# Reshaping a minibinder against an ArsD family protein

The starting design was a 91-residue minibinder that laid its third and fourth helices against an arsenic metallochaperone of the ArsD family, from Christensenella.

Target sequence: MIMVRAADRSLTFYESRKYCNDNKLECSAFEKRVKNISCCPVKRLFYEDSKEECMSNRDVNDVISCAGVEMLPITIIDGALCKLEKYPSDEEIRNMKGKR

Starting design: GEEEEEEERLLRQLRRFAKTPSSVEEFARFVDENFFKKFQNSPFFSFFLSLYKRVLRNFLLASAAGDEESKEEILRRFVRFLLRNFYSSSQ

Co-folded model of the target and the binder:
């Protein structure tokens, strides 16, 4: 692949099962909301299930290493970190500037 | 450029803190003087504050435990993250 497509967007959520157990209403609401995101690929990774994959992201690795897993959930949109500690609102997701 | 000179200055200060971080106040002053004032107009300022509070807590805990390796690792990770995500982008 020798070209970067300008319209490619991605949303990745690095999540915690502990956080969701402690914040069931927020996580249940997010589950319903994330299913309605149809405009781009969405990836959800739970730290307790996929620690190595979560830590392979440099930003996630650094945040967890210096500040702890309490910084989850972490939202990365188009490769850029956008939110820590809480799931983003629909407005926050819409307002994220793409790198393209 | 000016951003590269600022980066070198911050890296030099980082090495100093990694070798002899002496107090919570010196760490907080370092962050305030080098990052907080620079980023207060950034659209990502709110999560910088959240990250900083956790980093400060972990630095305090490592300092109280006399854990110099943890103090250095916390500082290195924090500064590297900030330089990659906020400082080197220039805005």

Binder helix 3 lay over the target's C66, A67, M71 and L84 and made polar contacts with its E85. Helix 4 ran along the target's helical stretch from R58 to C66, with arginines facing the acidic D59 and D62.

All structures here were computed, and every effect comes from a model's assessment of the interface, with nothing measured. At each step, a script edited the best design so far, the incumbent.

## 1. R77F and F81R

Binder R77 had hydrogen-bonded to target N61, touched S65 and formed a salt bridge with D62. Binder F81 had covered target D59, D62, V63 and L81. The pair was predicted to be severely damaging, and the model could not place the binder reliably. Burying a charge near V63, or putting a ring at 77, may have been responsible.

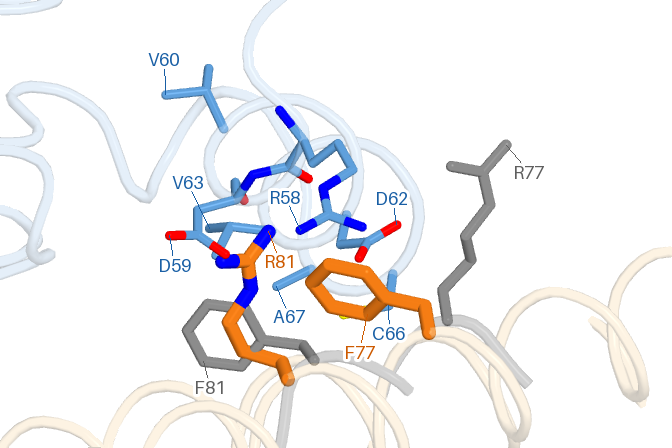
R77F and F81R overlaid on the incumbent's pose, with old side chains gray, new ones orange and target residues, including D59, D62, V63 and C66, blue. Throughout, dashed lines are the polar contacts of just the one model drawn; only those that persist from model to model count as bonds in the text.

## 2. F81Y and N85A

Binder F81 was edited again, along with N85, which had hydrogen-bonded to target D59. Predicted binding was weaker. The tyrosine kept target D59, V63 and L81 but lost D62, and the alanine made no lasting contact. The added hydroxyl or the missing hydrogen bond could explain the loss.

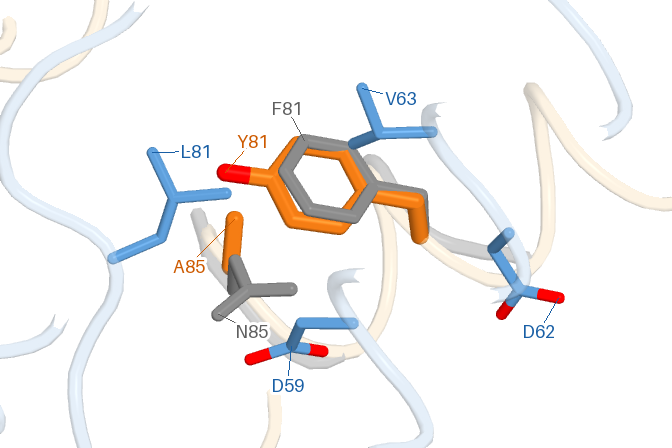
F81Y and N85A beside target D59, D62, V63 and L81.

## 3. R54Y and V55G

In helix 3, R54 had lain across target A67 and M71 and paired with E85, while binder V55 touched target C66. These edits were predicted to weaken binding. Tyrosine preserved the nonpolar contacts without the salt bridge. Glycine only grazed target C66 and A67, and may also have loosened the helix.

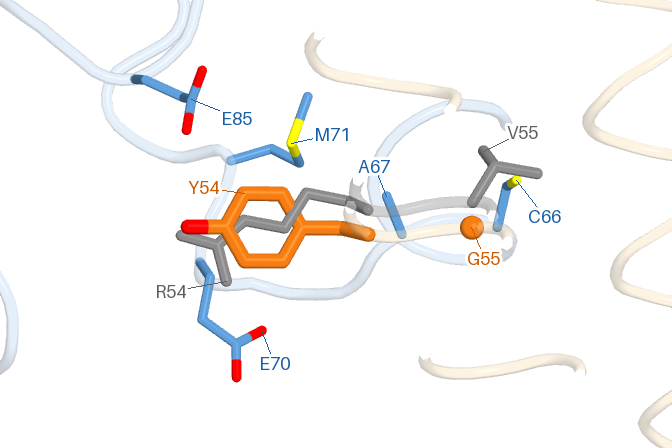
R54Y and V55G with target C66, A67, M71 and E85.

## 4. R54K and R77G

This step replaced the binder arginines that paired with target E85 and D62, respectively. Predicted affinity was far lower, and no dependable pose emerged. Lysine keeps the charge with less reach, and glycine tends to destabilize a helix, but their effects could not be separated.

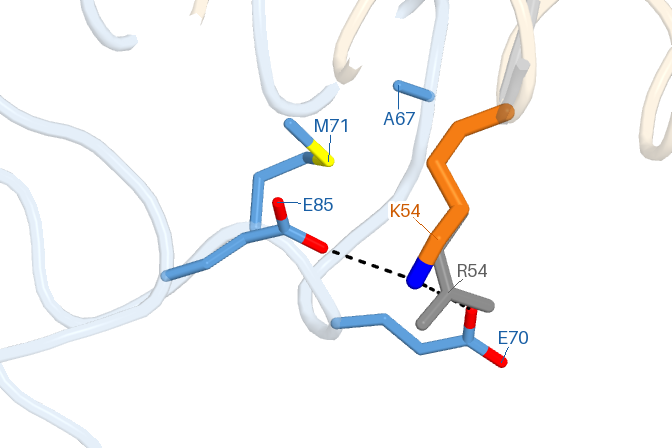
R54K near target A67, E70, M71 and E85.

## 5. R77Q and R84N

Binder R77 had paired with target D62. Binder R84 had bridged to both D59 and D62, and hydrogen-bonded to the backbone of target R58 despite their like charges. The edits were predicted to weaken binding greatly, leaving the binder's position uncertain. Withdrawing both charges from this acidic patch was a plausible cause.

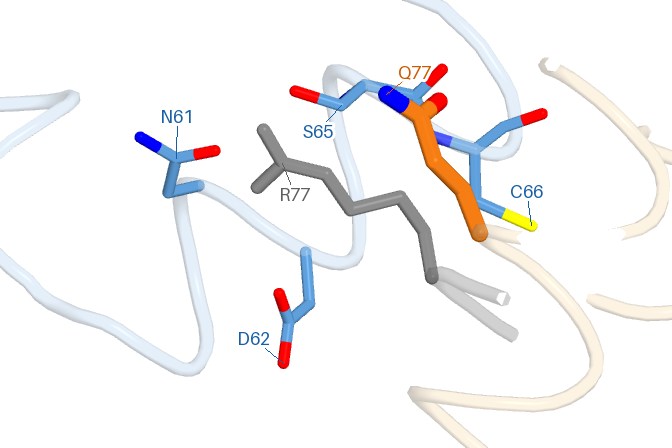
R77Q near target N61, D62, S65 and C66.

## 6. V55I and I74L

Binder V55 and I74 had both rested against target C66. Predicted affinity was lower after these conservative edits. I55 still met C66, but L74 scarcely reached it. Binder F78 also lost C66, N58 lost its bond to the target's A67 backbone, and R77 no longer lay against D62. The fit around the cysteine seemed sensitive to shape.

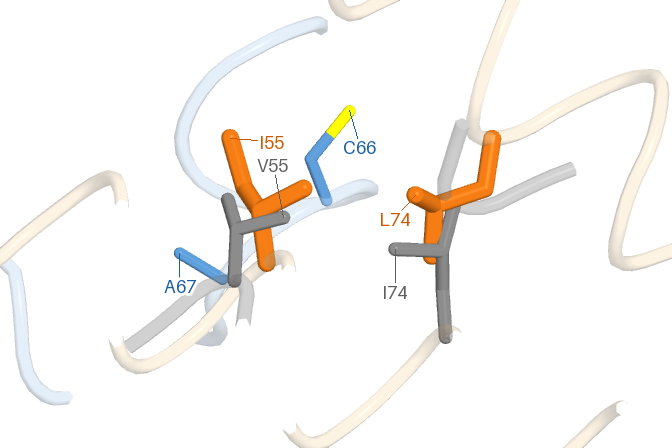
V55I and I74L around target C66 and A67.

## 7. F81V

This edit shrank the binder ring that had covered target D59, D62, V63 and L81. It was predicted to be advantageous, and the variant became the incumbent. Valine touched just D62 and V63, while binder F78 lost target C66 and binder R84 lost its backbone hydrogen bond. These losses did not explain the gain, though a compact side chain may have let the helix settle more comfortably.

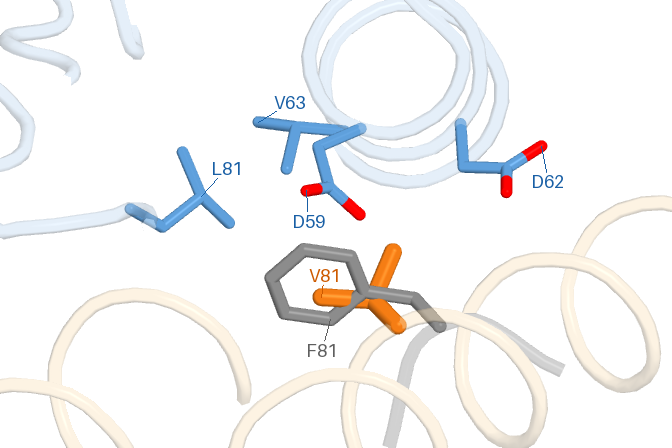
F81V against target D59, D62, V63 and L81.

## 8. R57P and N85W

Binder R57 had formed a salt bridge with target E70, and binder N85 had bonded to target D59 and touched L81. Predicted binding was weaker. The tryptophan lay against L81 and bonded to its backbone, whereas the proline had no stable contact. Proline disrupts helices, which made it a suspect, though it was not tested alone.

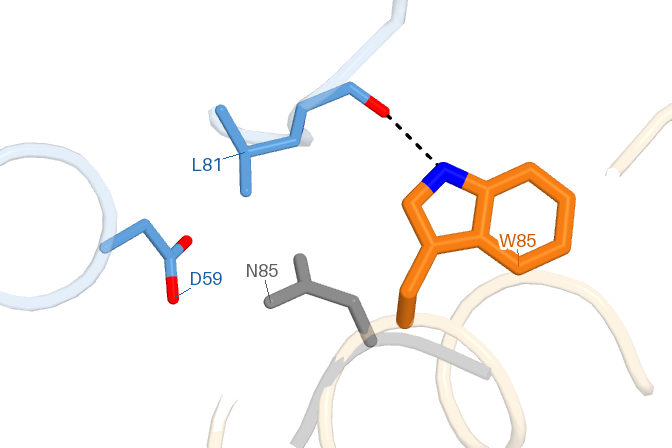
N85W beside target D59 and L81.

## 9. V55S and R77A

In the incumbent, binder V55 touched target C66 and A67, and binder R77 engaged target N61, D62, S65 and C66. The pair was predicted to strengthen binding and was carried forward. Serine stayed on C66, and alanine still met D62, S65 and C66. Binder F78 regained target C66, and binder R80 picked up a salt bridge with D62. Smaller side chains may have allowed a closer approach, with R80 supplying the charge.

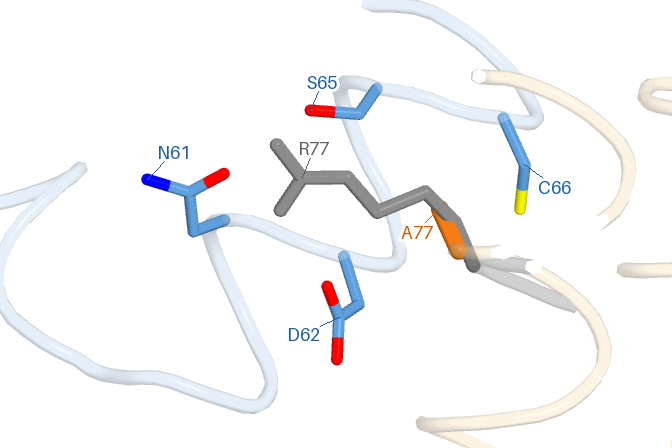
R77A with target N61, D62, S65 and C66.

## 10. L51V, A77Y and Q91F

Binder L51 had touched target V63, A77 had sat against target D62, S65 and C66, and the binder's terminal Q91 had brushed target K99. Together the edits were predicted to be highly damaging. No trustworthy complex resulted. A tyrosine in the space that alanine had occupied could have forced the helices apart, although the other edits may have contributed.

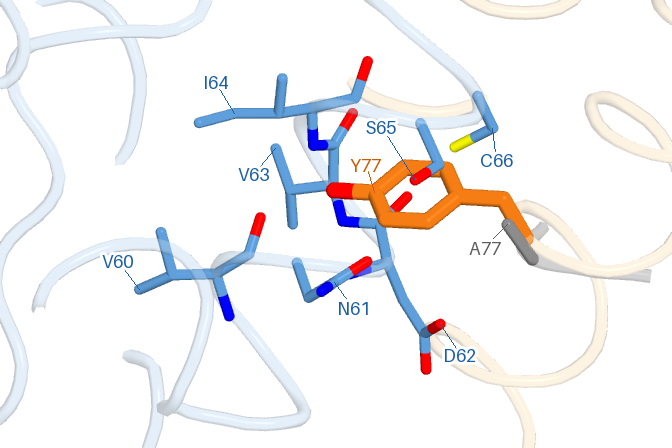
A77Y overlaid on the incumbent's pose near target D62, S65 and C66.

## 11. R84E

This edit reversed the charge of binder R84, which had paired with target D59 and D62 while lying close to target R58. Predicted affinity was lower. The glutamate found salt bridges with target R58 and R100, and binder R80 now sat near the like charge of R58. The new pairs apparently could not replace those with the aspartates.

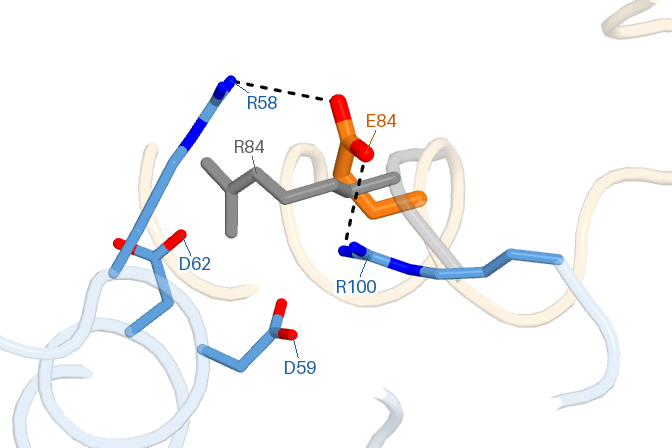
R84E among target R58, D59, D62 and R100.

## 12. L51A, R57M and F78Y

Binder L51, R57 and F78 had contacted target V63, E70 and C66, respectively. Predicted binding was much weaker, and the model settled on no reliable arrangement. Lost nonpolar bulk at 51, or a hydroxyl crowded in at 78, might have disturbed the center of the interface.

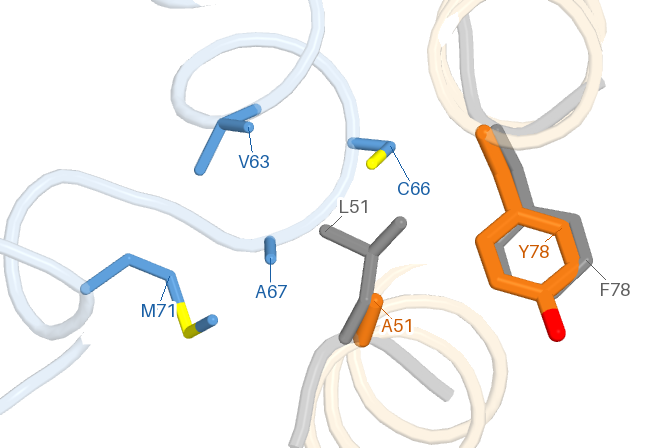
L51A and F78Y overlaid on the incumbent's pose near target V63, C66, A67 and M71.

## 13. R80H and S89E

Binder R80 had paired with target D62, and binder S89 had skimmed target R100. The edits were predicted to be tolerated, with no real gain, so the incumbent stayed. Histidine only brushed D62, and the glutamate held no contact. The salt bridge from 80 seemed dispensable, perhaps because binder R84 also served D62.

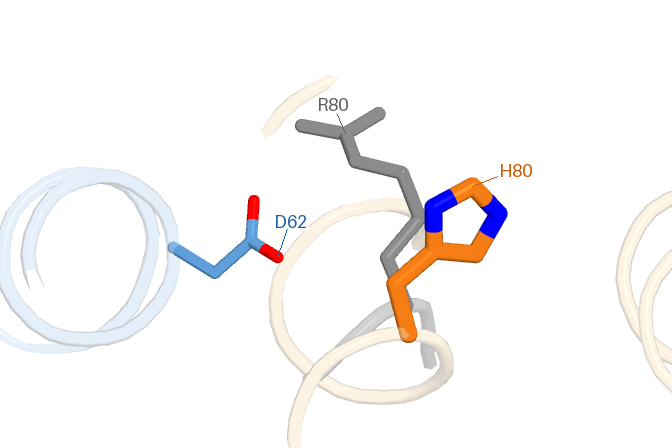
R80H beside target D62.

## 14. E3Q, R57A and Q91M

Binder E3 had no regular target partner, R57 had paired with target E70, and Q91 had lightly touched target K99. Predicted affinity was about the same, and the edits were not kept. None of the new residues held on to the target, suggesting that the bridge to E70 contributed little.

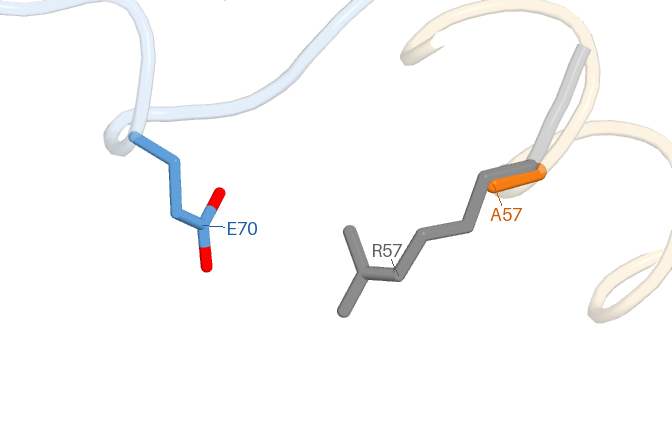
R57A near target E70.

## 15. R54S and S55V

Binder R54 had spanned target A67, E70 and M71 and paired with E85, while binder S55 touched target C66. This combination was predicted to be damaging. The restored valine met C66 and A67, but the serine at 54 reached only A67. As in step 3, a lost bridge to E85 accompanied the decline, though position 55 had changed both times.

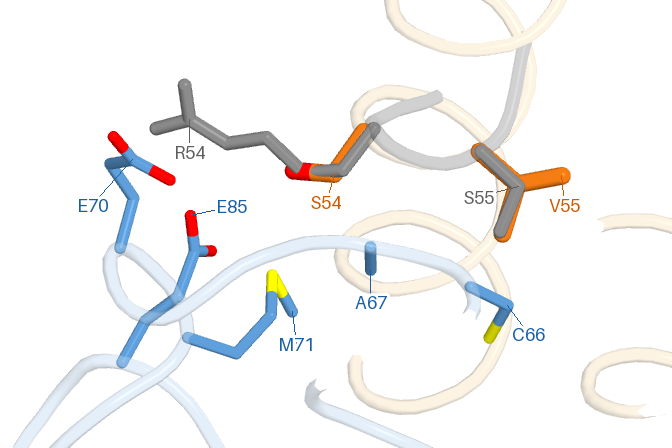
R54S and S55V with target C66, A67, E70, M71 and E85.

## 16. F47I, L51I and L82N

Binder F47 had rested on target L81 and L84, binder L51 had touched target V63, and binder L82 had no persistent target contact. Predicted binding was stronger, making this the new incumbent. I47 met target C82 and L84, and I51 reached L84 as well as V63. Binder N82 stayed out of contact, and binder N85 lost its bond to target D59. The isoleucines may have fitted this nonpolar patch better, but no edit was isolated.

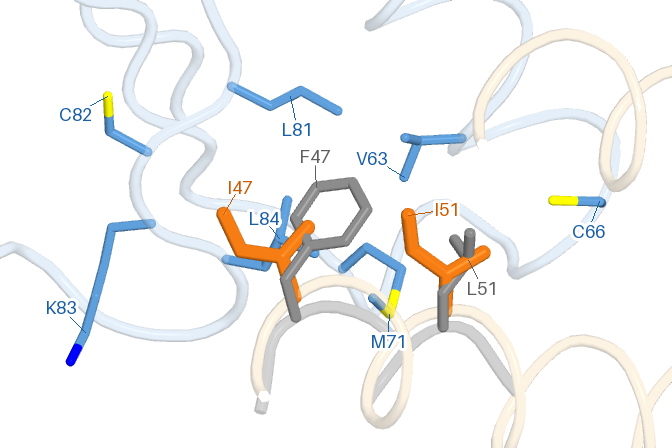
L51I and F47I against target V63, L81, C82 and L84.

## 17. E69A

Binder E69, in helix 4, had made no sustained contact with the target. Its replacement was predicted to be tolerated but brought no clear benefit, and the incumbent was retained. Alanine made no contact either, as might be expected away from the interface.

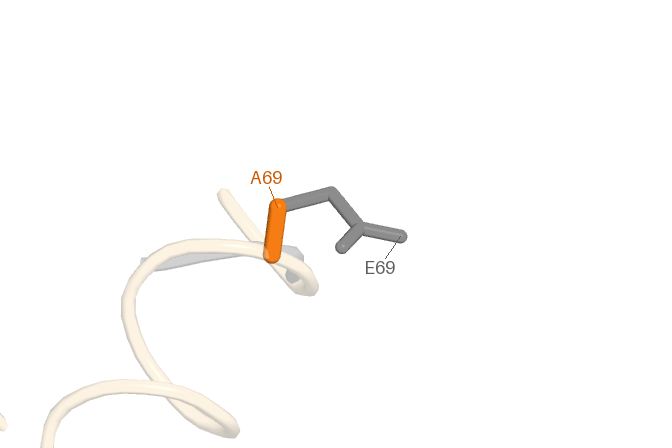
E69A, with no target residue near enough to be drawn.

## 18. S55R and A77Y

Binder S55 had touched target C66 and hydrogen-bonded to its backbone, and binder A77 had nestled against target D62, S65 and C66. The edits were predicted to weaken binding sharply. The binder could no longer be placed with confidence, probably because large side chains crowded the cysteine. A77Y had also appeared in step 10, though never alone.

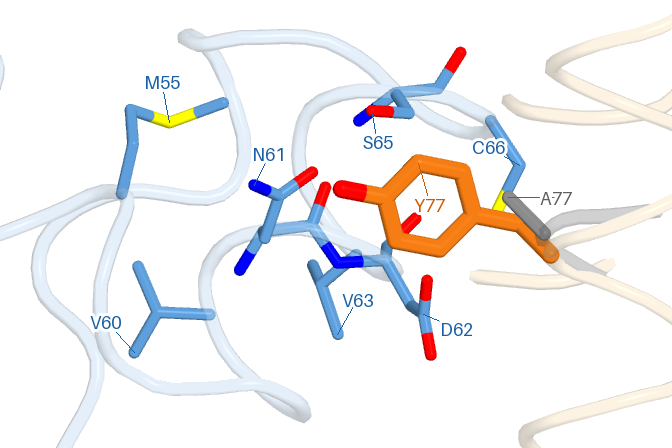
A77Y overlaid on the incumbent's pose near target D62, V63, S65 and C66.

## What the target wanted

The best design came from step 16 and carried F47I, L51I, V55S, R77A, F81V and L82N. Its predicted binding was far stronger than that of the start, and its interface was modelled with confidence.

Final design: GEEEEEEERLLRQLRRFAKTPSSVEEFARFVDENFFKKFQNSPFFSIFLSIYKRSLRNFLLASAAGDEESKEEILRAFVRVNLRNFYSSSQ

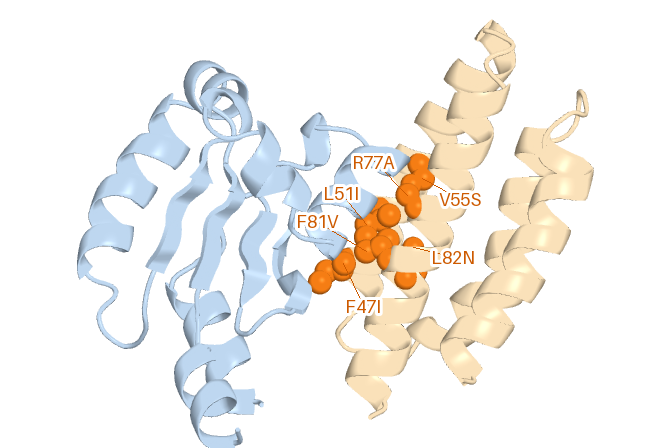
The final complex, with the target pale blue, the binder pale orange and side chains that differ from the start shown as orange spheres.

The predictions favored a close fit around target C66, with small residues at binder positions 55 and 77, nonpolar I74 and F78 alongside, and N58 bonding to the target backbone. They favored compact, branched side chains elsewhere: valine at binder 81, over target D59 and D62, and isoleucines at 47 and 51, on the patch formed by target V63, C82 and L84.

Charge appeared most useful at binder R84, facing target D59 and D62, and probably at R54, which joined binder S50 in engaging target E85. The salt bridges from binder R57 and R80 seemed optional.

The predictions argued against an acid at binder 84. Less directly, since these edits came with others, they disfavored aromatic rings at 77, arginine at 55 or 81, and glycine or proline within the contacting helices.